Side-chain preferences of a minibinder against a DUF4286 family protein

The site on this DUF4286 family protein from Pseudomonadota posed a problem of mixed chemistry. Its strands and neighbouring helices placed nonpolar side chains among acidic and basic ones, so a binder had to cover the surface without leaving polar groups cut off from water and unpaired.

Target sequence: MPTTWLKVRAVLAEPADRPRFDAWYAEEHLPDAKQGFGARRAWRCWSRTDPLVHYAFYEFPDAATAEAALASPALRDLVAEFDRVWDSRVTRMRELLELAGDI

Starting minibinder, 65 residues: MKAKDLIRMIERMDDPEEIIEGLEVLRGYEEEISNSEFPTYIDQMISAARAGDLKKVRLYLALLQ

The two are predicted to dock like this:
């Protein structure tokens, strides 16, 4: 059963929001999402090619576990909190990624 | 109406034809979403709805939120 990741791509509408988004994600959202999804690892990064693009990754042992997390109340709670804080200032897209190989 | 409001409406639907109609409306929100995978996700959801696979539709809607 291949390791599976949830990738969350966020695009900020306003450059001025980046310091607050960075602090909020580090202090509150990444820990809350890791716990809420039951992910075994979580990390985040800023794009080096577009300074308004942020990524977060959540690691699961397999696709079924990741899909269950996405179907759970945890997703709805996290989306509601995100929307409450950021509304239309940040847009998101998610993708599930399954390990195809490593070396 | 915002894309996320429409997404939440579609999540509550059980009729595949109604879902597909909603997804075609949602397709028009591509500019708001700003993601190159959005048209592909819409197509995947329509295909899933036609097959009666509402779990797959809802999974993709979750990926768009």
């Amino acid at each position: 059963m291949p390791t599976t990741w949830l990738k969350v791509r966020a695009v900020l509408a306003e450059p001025a929001d980046r310091p607050r988004f960075d602090a909020w994600y580090a202090e509150e959202h990444l820990p809350d999402a890791k716990q809420g999804f039951g992910a075994r690892r979580a990390w985040r990064c800023w794009s080096r090619t577009d300074p308004l693009v942020h990524y977060a990754f959540y690691e699961f042992p397999d696709a079924a576990t990741a899909e269950a997390a996405l179907a759970s109340p945890a997703l709805r709670d996290l989306v509601a909190e995100f929307d409450r804080v950021w509304d239309s200032r940040v847009t998101r897209m998610r993708e599930l990624l399954e390990l195809a190989g490593d070396i | 109406m915002k894309a996320k409001d429409l997404i939440r409406m579609i999540e509550r639907m059980d009729d595949p034809e109604e879902i597909i109609e909603g997804l075609e409306v949602l397709r028009g929100y591509e500019e708001e979403i700003s993601n190159s995978e959005f048209p592909t996700y819409i197509d995947q959801m329509i295909s899933a709805a036609r097959a009666g696979d509402l779990k797959k539709v809802r999974l993709y809607l979750a990926l768009l939120q």

All structures and binding changes here came from a computer model's assessment of each interface, and none was measured.

The starting binder met the target's strands around Met93 and Arg94, while its first helix formed salt bridges with target Arg76 and Asp83. Each variant was compared with the parent sequence, meaning the best design up to that point.

L59R changed a leucine in the binder's fourth helix that rested against target Glu67 and Leu70. Predicted affinity fell, and the model could not place the variant reliably. Arginine might have paired with Glu67, but losing the nonpolar contact with Leu70 probably mattered more.

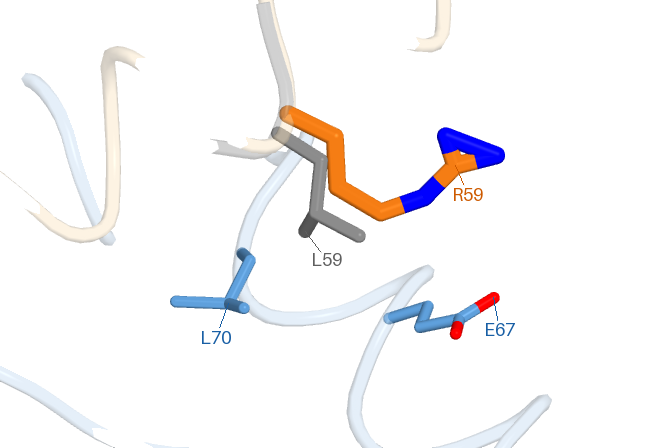
L59R beside target Glu67 and Leu70, with the old side chain in gray, the new one in orange and target residues in blue. Here and below, any dashes link polar atoms that lie close in one sampled model; the text follows the consensus of the predictions, so the two can differ.

L63S altered the same helix, where Leu63 lay against target Arg94 and Glu95 and shared a backbone-to-backbone hydrogen bond with Arg94. Computed binding went down sharply, and no dependable arrangement emerged. Serine could in principle have made the same backbone bond, which suggested that the leucine side chain helped hold it in place.

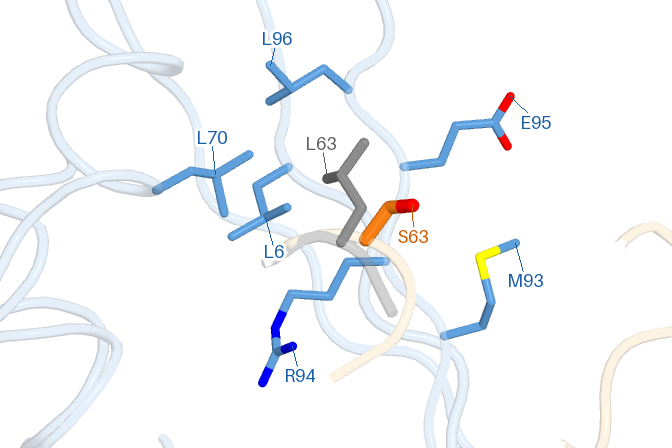
L63S among target Leu6, Leu70 and Met93 through Leu96.

D14E lengthened an acidic residue in a binder loop that had no consistent contact with the target. The predicted effect was neutral, and Asp14 stayed. Glutamate found no lasting partner either, as might be expected for a conservative change away from the interface.

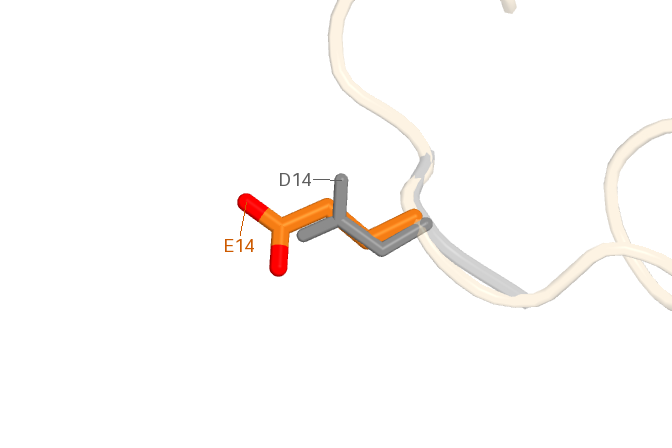
D14E, with no target residue near enough to be drawn.

L59P put proline in place of the binder leucine that touched target Glu67 and Leu70. Computed binding went down, leaving the binder's position uncertain. Like arginine, proline gave up the leucine's packing, and its lack of a backbone amide hydrogen may also have disturbed the helix.

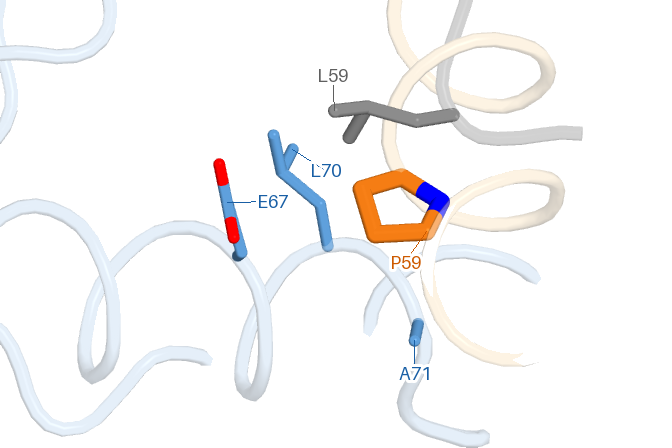
L59P near target Glu67, Leu70 and Ala71.

F38Y added a hydroxyl to a ring in the binder's third helix that only grazed target Met93. Predicted affinity was essentially unchanged, so Phe38 remained. The tyrosine hydrogen-bonded to target Lys7 and lay against Lys7, Arg9, Met93 and Glu95, while binder Leu63 lost its contact with Glu95. That loss, or the cost of removing water from polar groups, may have offset the gains.

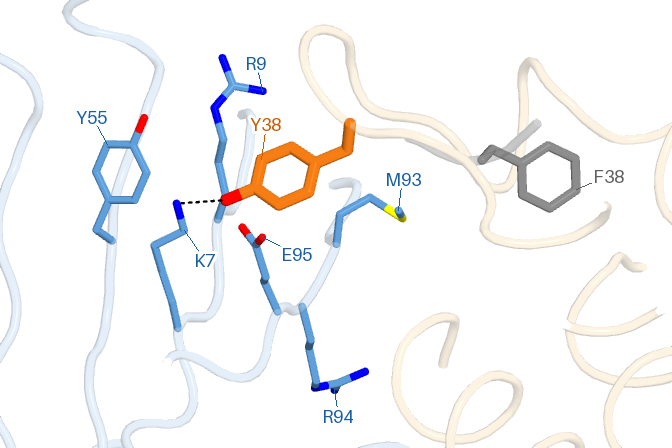
F38Y, with the old binder laid onto the new pose, near target Lys7, Arg9, Met93 and Glu95.

A62E replaced a small residue in the binder's fourth helix whose backbone hydrogen-bonded to target Arg94. The predicted effect was negative. There was no trustworthy structure to inspect, but a longer, charged side chain plausibly fitted poorly near target Leu70 and Leu75.

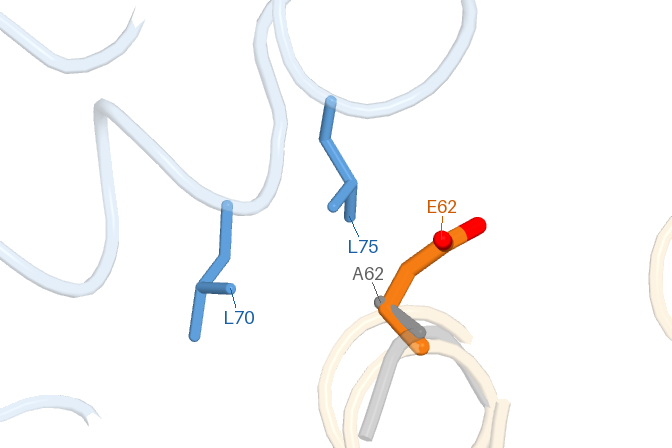
A62E beside target Leu70 and Leu75.

E37L exchanged a glutamate in the binder's third helix that made only marginal contact with target Met93. Computed binding went up, and this variant became the parent sequence. Leu37 settled against target Met93 and Glu95. It likely offered the methionine a better nonpolar partner while removing a negative charge near Glu95.

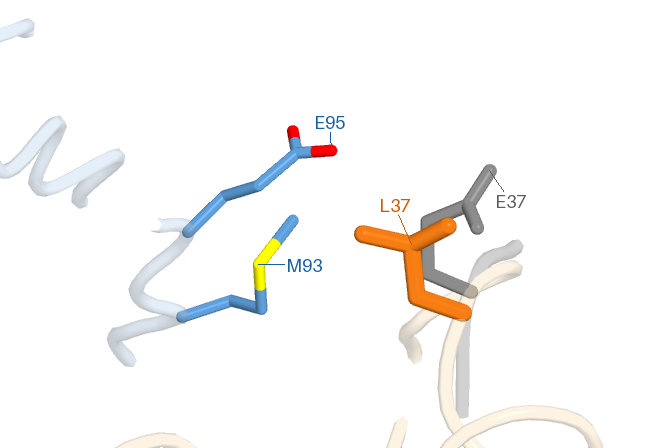
E37L beside target Met93 and Glu95.

L64A shortened a leucine in the binder's fourth helix that, in this parent sequence, just brushed target Arg92. Predicted affinity fell. The alanine touched target Met93, so the contacts did not explain the decline. Leucine may have supported the binder's own fold.

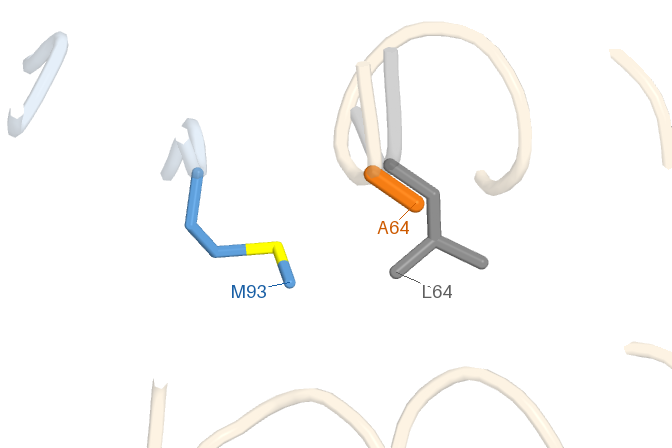
L64A next to target Met93.

L37F introduced an aromatic ring where binder Leu37 met target Met93 and Glu95. The predicted effect was negative. Phenylalanine reached the same two residues, so the difference may have lain in shape, with a rigid ring fitting less well than a smaller, branched chain.

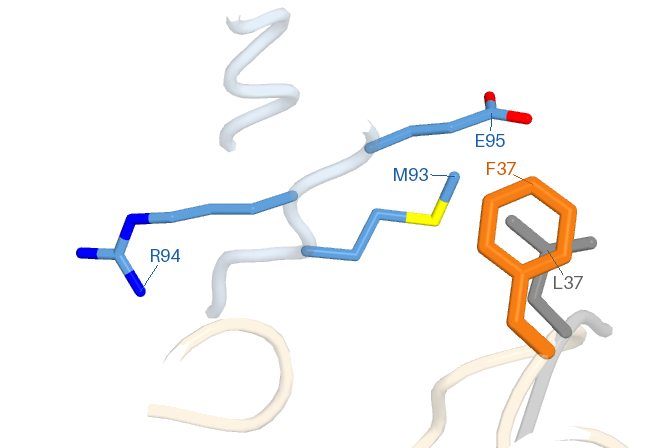
L37F alongside target Met93, Arg94 and Glu95.

L63E placed an acid where binder Leu63 leaned on target Arg94 and bonded to its backbone. Predicted affinity fell steeply, and the model settled on no convincing complex. Any attraction to the arginine apparently could not replace a nonpolar side chain near target Leu6, Leu70 and Leu96.

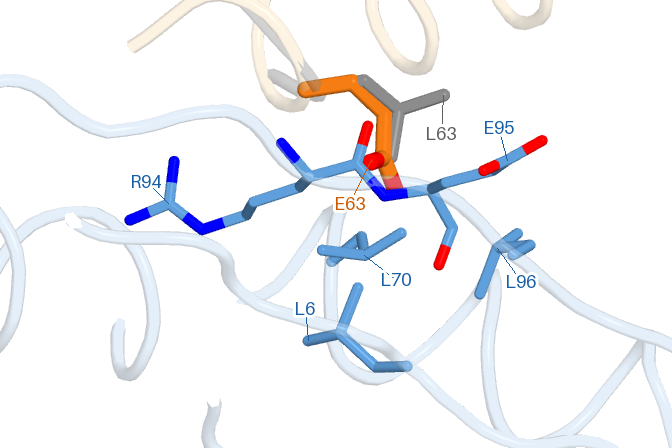
L63E, laid onto the earlier design's pose, among target Leu6, Leu70, Arg94, Glu95 and Leu96.

Q65L changed the binder's C-terminal residue, whose backbone hydrogen-bonded to target Arg92 and Arg94. Predicted affinity rose, and Leu65 joined Leu37 in the parent sequence. The new leucine lay against target Val79 without those hydrogen bonds, and binder Leu63 gained contact with target Leu70. Nonpolar burial on the helical side of the site seemed to outweigh the lost polar interactions.

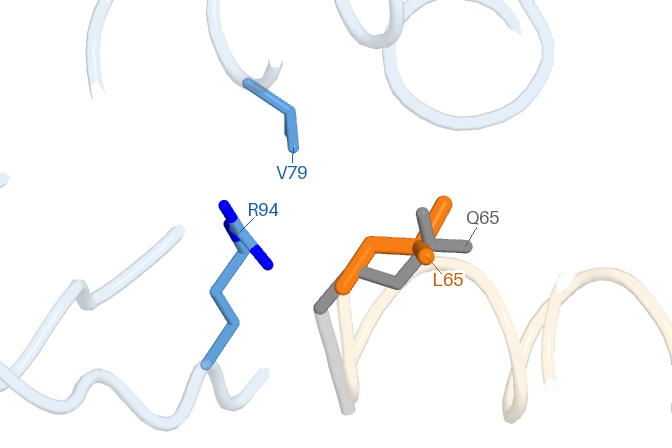
Q65L near target Val79 and Arg94.

K4H replaced a lysine in the binder's first helix that formed a salt bridge with target Asp83 but also sat near positively charged Arg92. Computed binding held about level, and Lys4 was kept. Histidine hydrogen-bonded to Asp83, and the backbone of binder Leu65 gained a bond to Arg92. Losing the salt bridge may have been balanced by these bonds and by reduced repulsion.

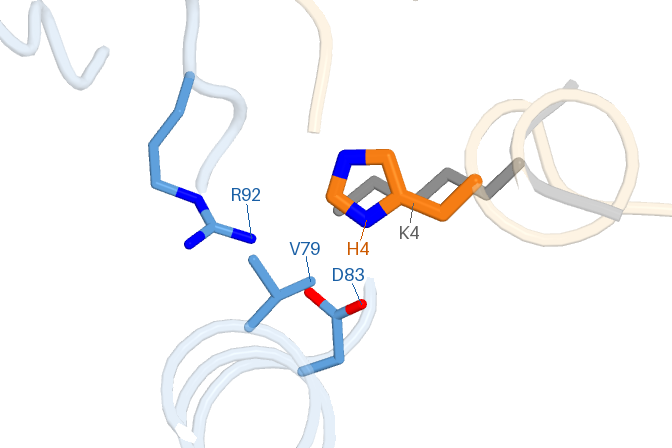
K4H near target Val79, Asp83 and Arg92.

L37F was then tested in the parent sequence carrying Leu65, where binder Leu37 still contacted target Met93 and Glu95. Computed binding again went down. The ring kept both partners as before, consistent with a shape preference that did not depend on the terminal residue.

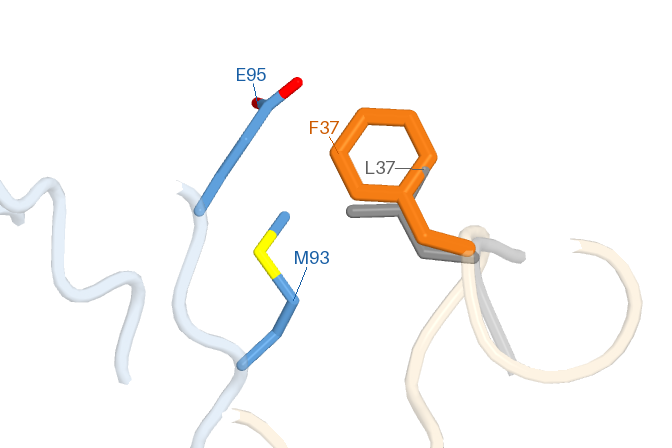
L37F beside target Met93 and Glu95.

L63D put a short acid in place of binder Leu63, which now touched target Leu70 as well as Arg94 and retained its backbone bonding to the latter. The predicted effect was strongly negative, with no reliable bound structure. As with glutamate, the likely cost was a charge in largely nonpolar surroundings, perhaps compounded by aspartate's low preference for helices.

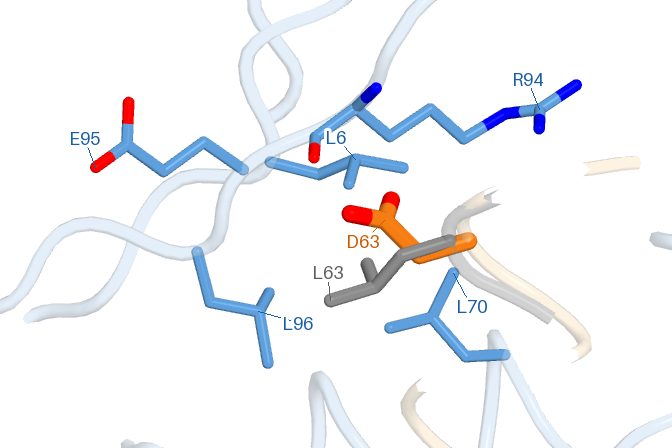
L63D among target Leu6, Leu70, Arg94, Glu95 and Leu96.

I33Y changed a residue in the binder's second helix that had touched target Met93 in the starting design but had no persistent contact in the parent sequence. Computed binding went up by a large margin, and Tyr33 was carried forward. The tyrosine lay against Met93, binder Phe38 also came to rest on that methionine, and the backbone of binder Leu65 gained a hydrogen bond to target Arg94. The ring's longer reach probably helped enclose Met93, whose sulfur-containing side chain suited aromatic neighbours.

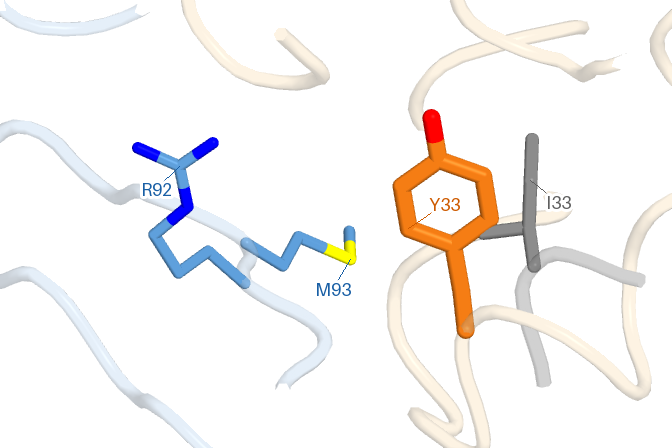
I33Y beside target Arg92 and Met93.

L63T substituted a smaller, branched residue for binder Leu63, which contacted target Leu70 and Arg94 and paired with the Arg94 backbone. Predicted affinity fell. Threonine preserved both interactions with Arg94 but did not reach Leu70, again pointing to a need for nonpolar bulk. Its methyl group may explain why it cost less than serine or the acids, although the parent sequences differed.

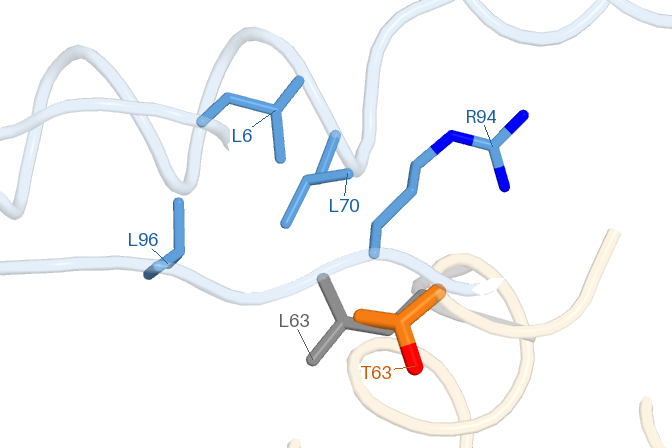
L63T among target Leu6, Leu70, Arg94 and Leu96.

A62F enlarged the binder alanine whose backbone hydrogen-bonded to target Arg94. Computed binding went down substantially. Phenylalanine kept that bond and added contacts with target Leu75, Arg76 and Val79, but the interface changed elsewhere. Binder Lys2 traded its salt bridge with target Asp87 for a contact with Ser88, binder Lys4 switched from target Asp83 to Asp87, and the backbone of binder Tyr33 bonded to target Arg9. Together with A62E, this suggested that a large side chain here disturbed the binder's seating.

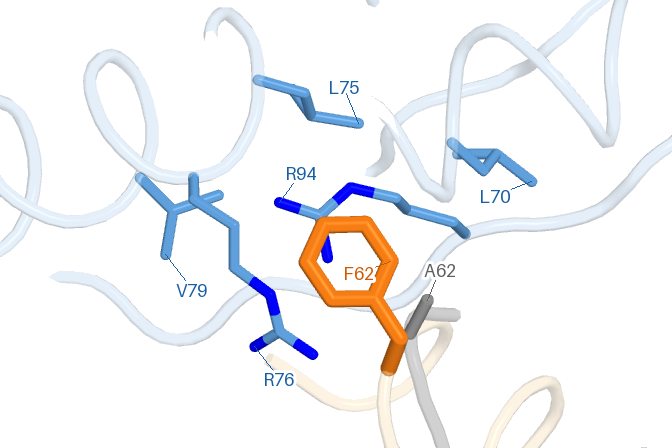
A62F near target Leu70, Leu75, Arg76, Val79 and Arg94.

The best design of the series combined E37L, Q65L and I33Y. Its predicted affinity was far above that of the starting binder, and its interface was modelled with confidence.

Best sequence: MKAKDLIRMIERMDDPEEIIEGLEVLRGYEEEYSNSLFPTYIDQMISAARAGDLKKVRLYLALLL

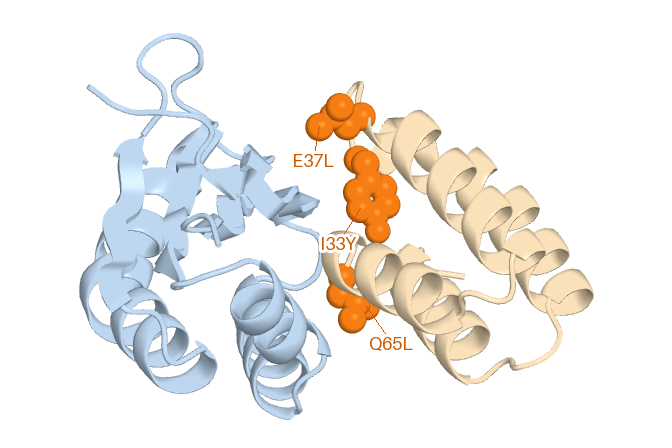
The whole final complex, with the target in pale blue, the binder in pale orange and the side chains changed by I33Y, E37L and Q65L as orange spheres.

Overall, the predictions favored a binder that surrounded target Met93 with aromatic and aliphatic side chains. Binder Tyr33, Phe38, Tyr41 and Leu64 did this alongside Asn35, with Tyr33 giving the largest gain. Leucine was preferred to alanine at position 64, and to glutamate or phenylalanine at position 37, although Leu37 was not among the final model's steady contacts.

They also favored hydrogen bonds to target Arg94, made by binder Tyr41 and the backbones of residues 62, 63 and 65, with leucines close by. Binder Leu59 and Leu63 covered target Leu70, and Leu65 covered Val79. Position 63 tolerated none of the polar or acidic replacements tried, and position 62 did best with a small alanine. Salt bridges from binder Lys2, Lys4 and Glu11 to target Asp87, Asp83 and Arg76, respectively, accompanied this core, though histidine served about as well at position 4 and the other two were not varied.

The predictions argued against arginine or proline at binder position 59, bulk or acidity at 62, and short polar or acidic side chains at 63. Extra contacts alone did not ensure higher computed binding, which rose when a largely nonpolar side chain of suitable size reached target Met93 or Val79.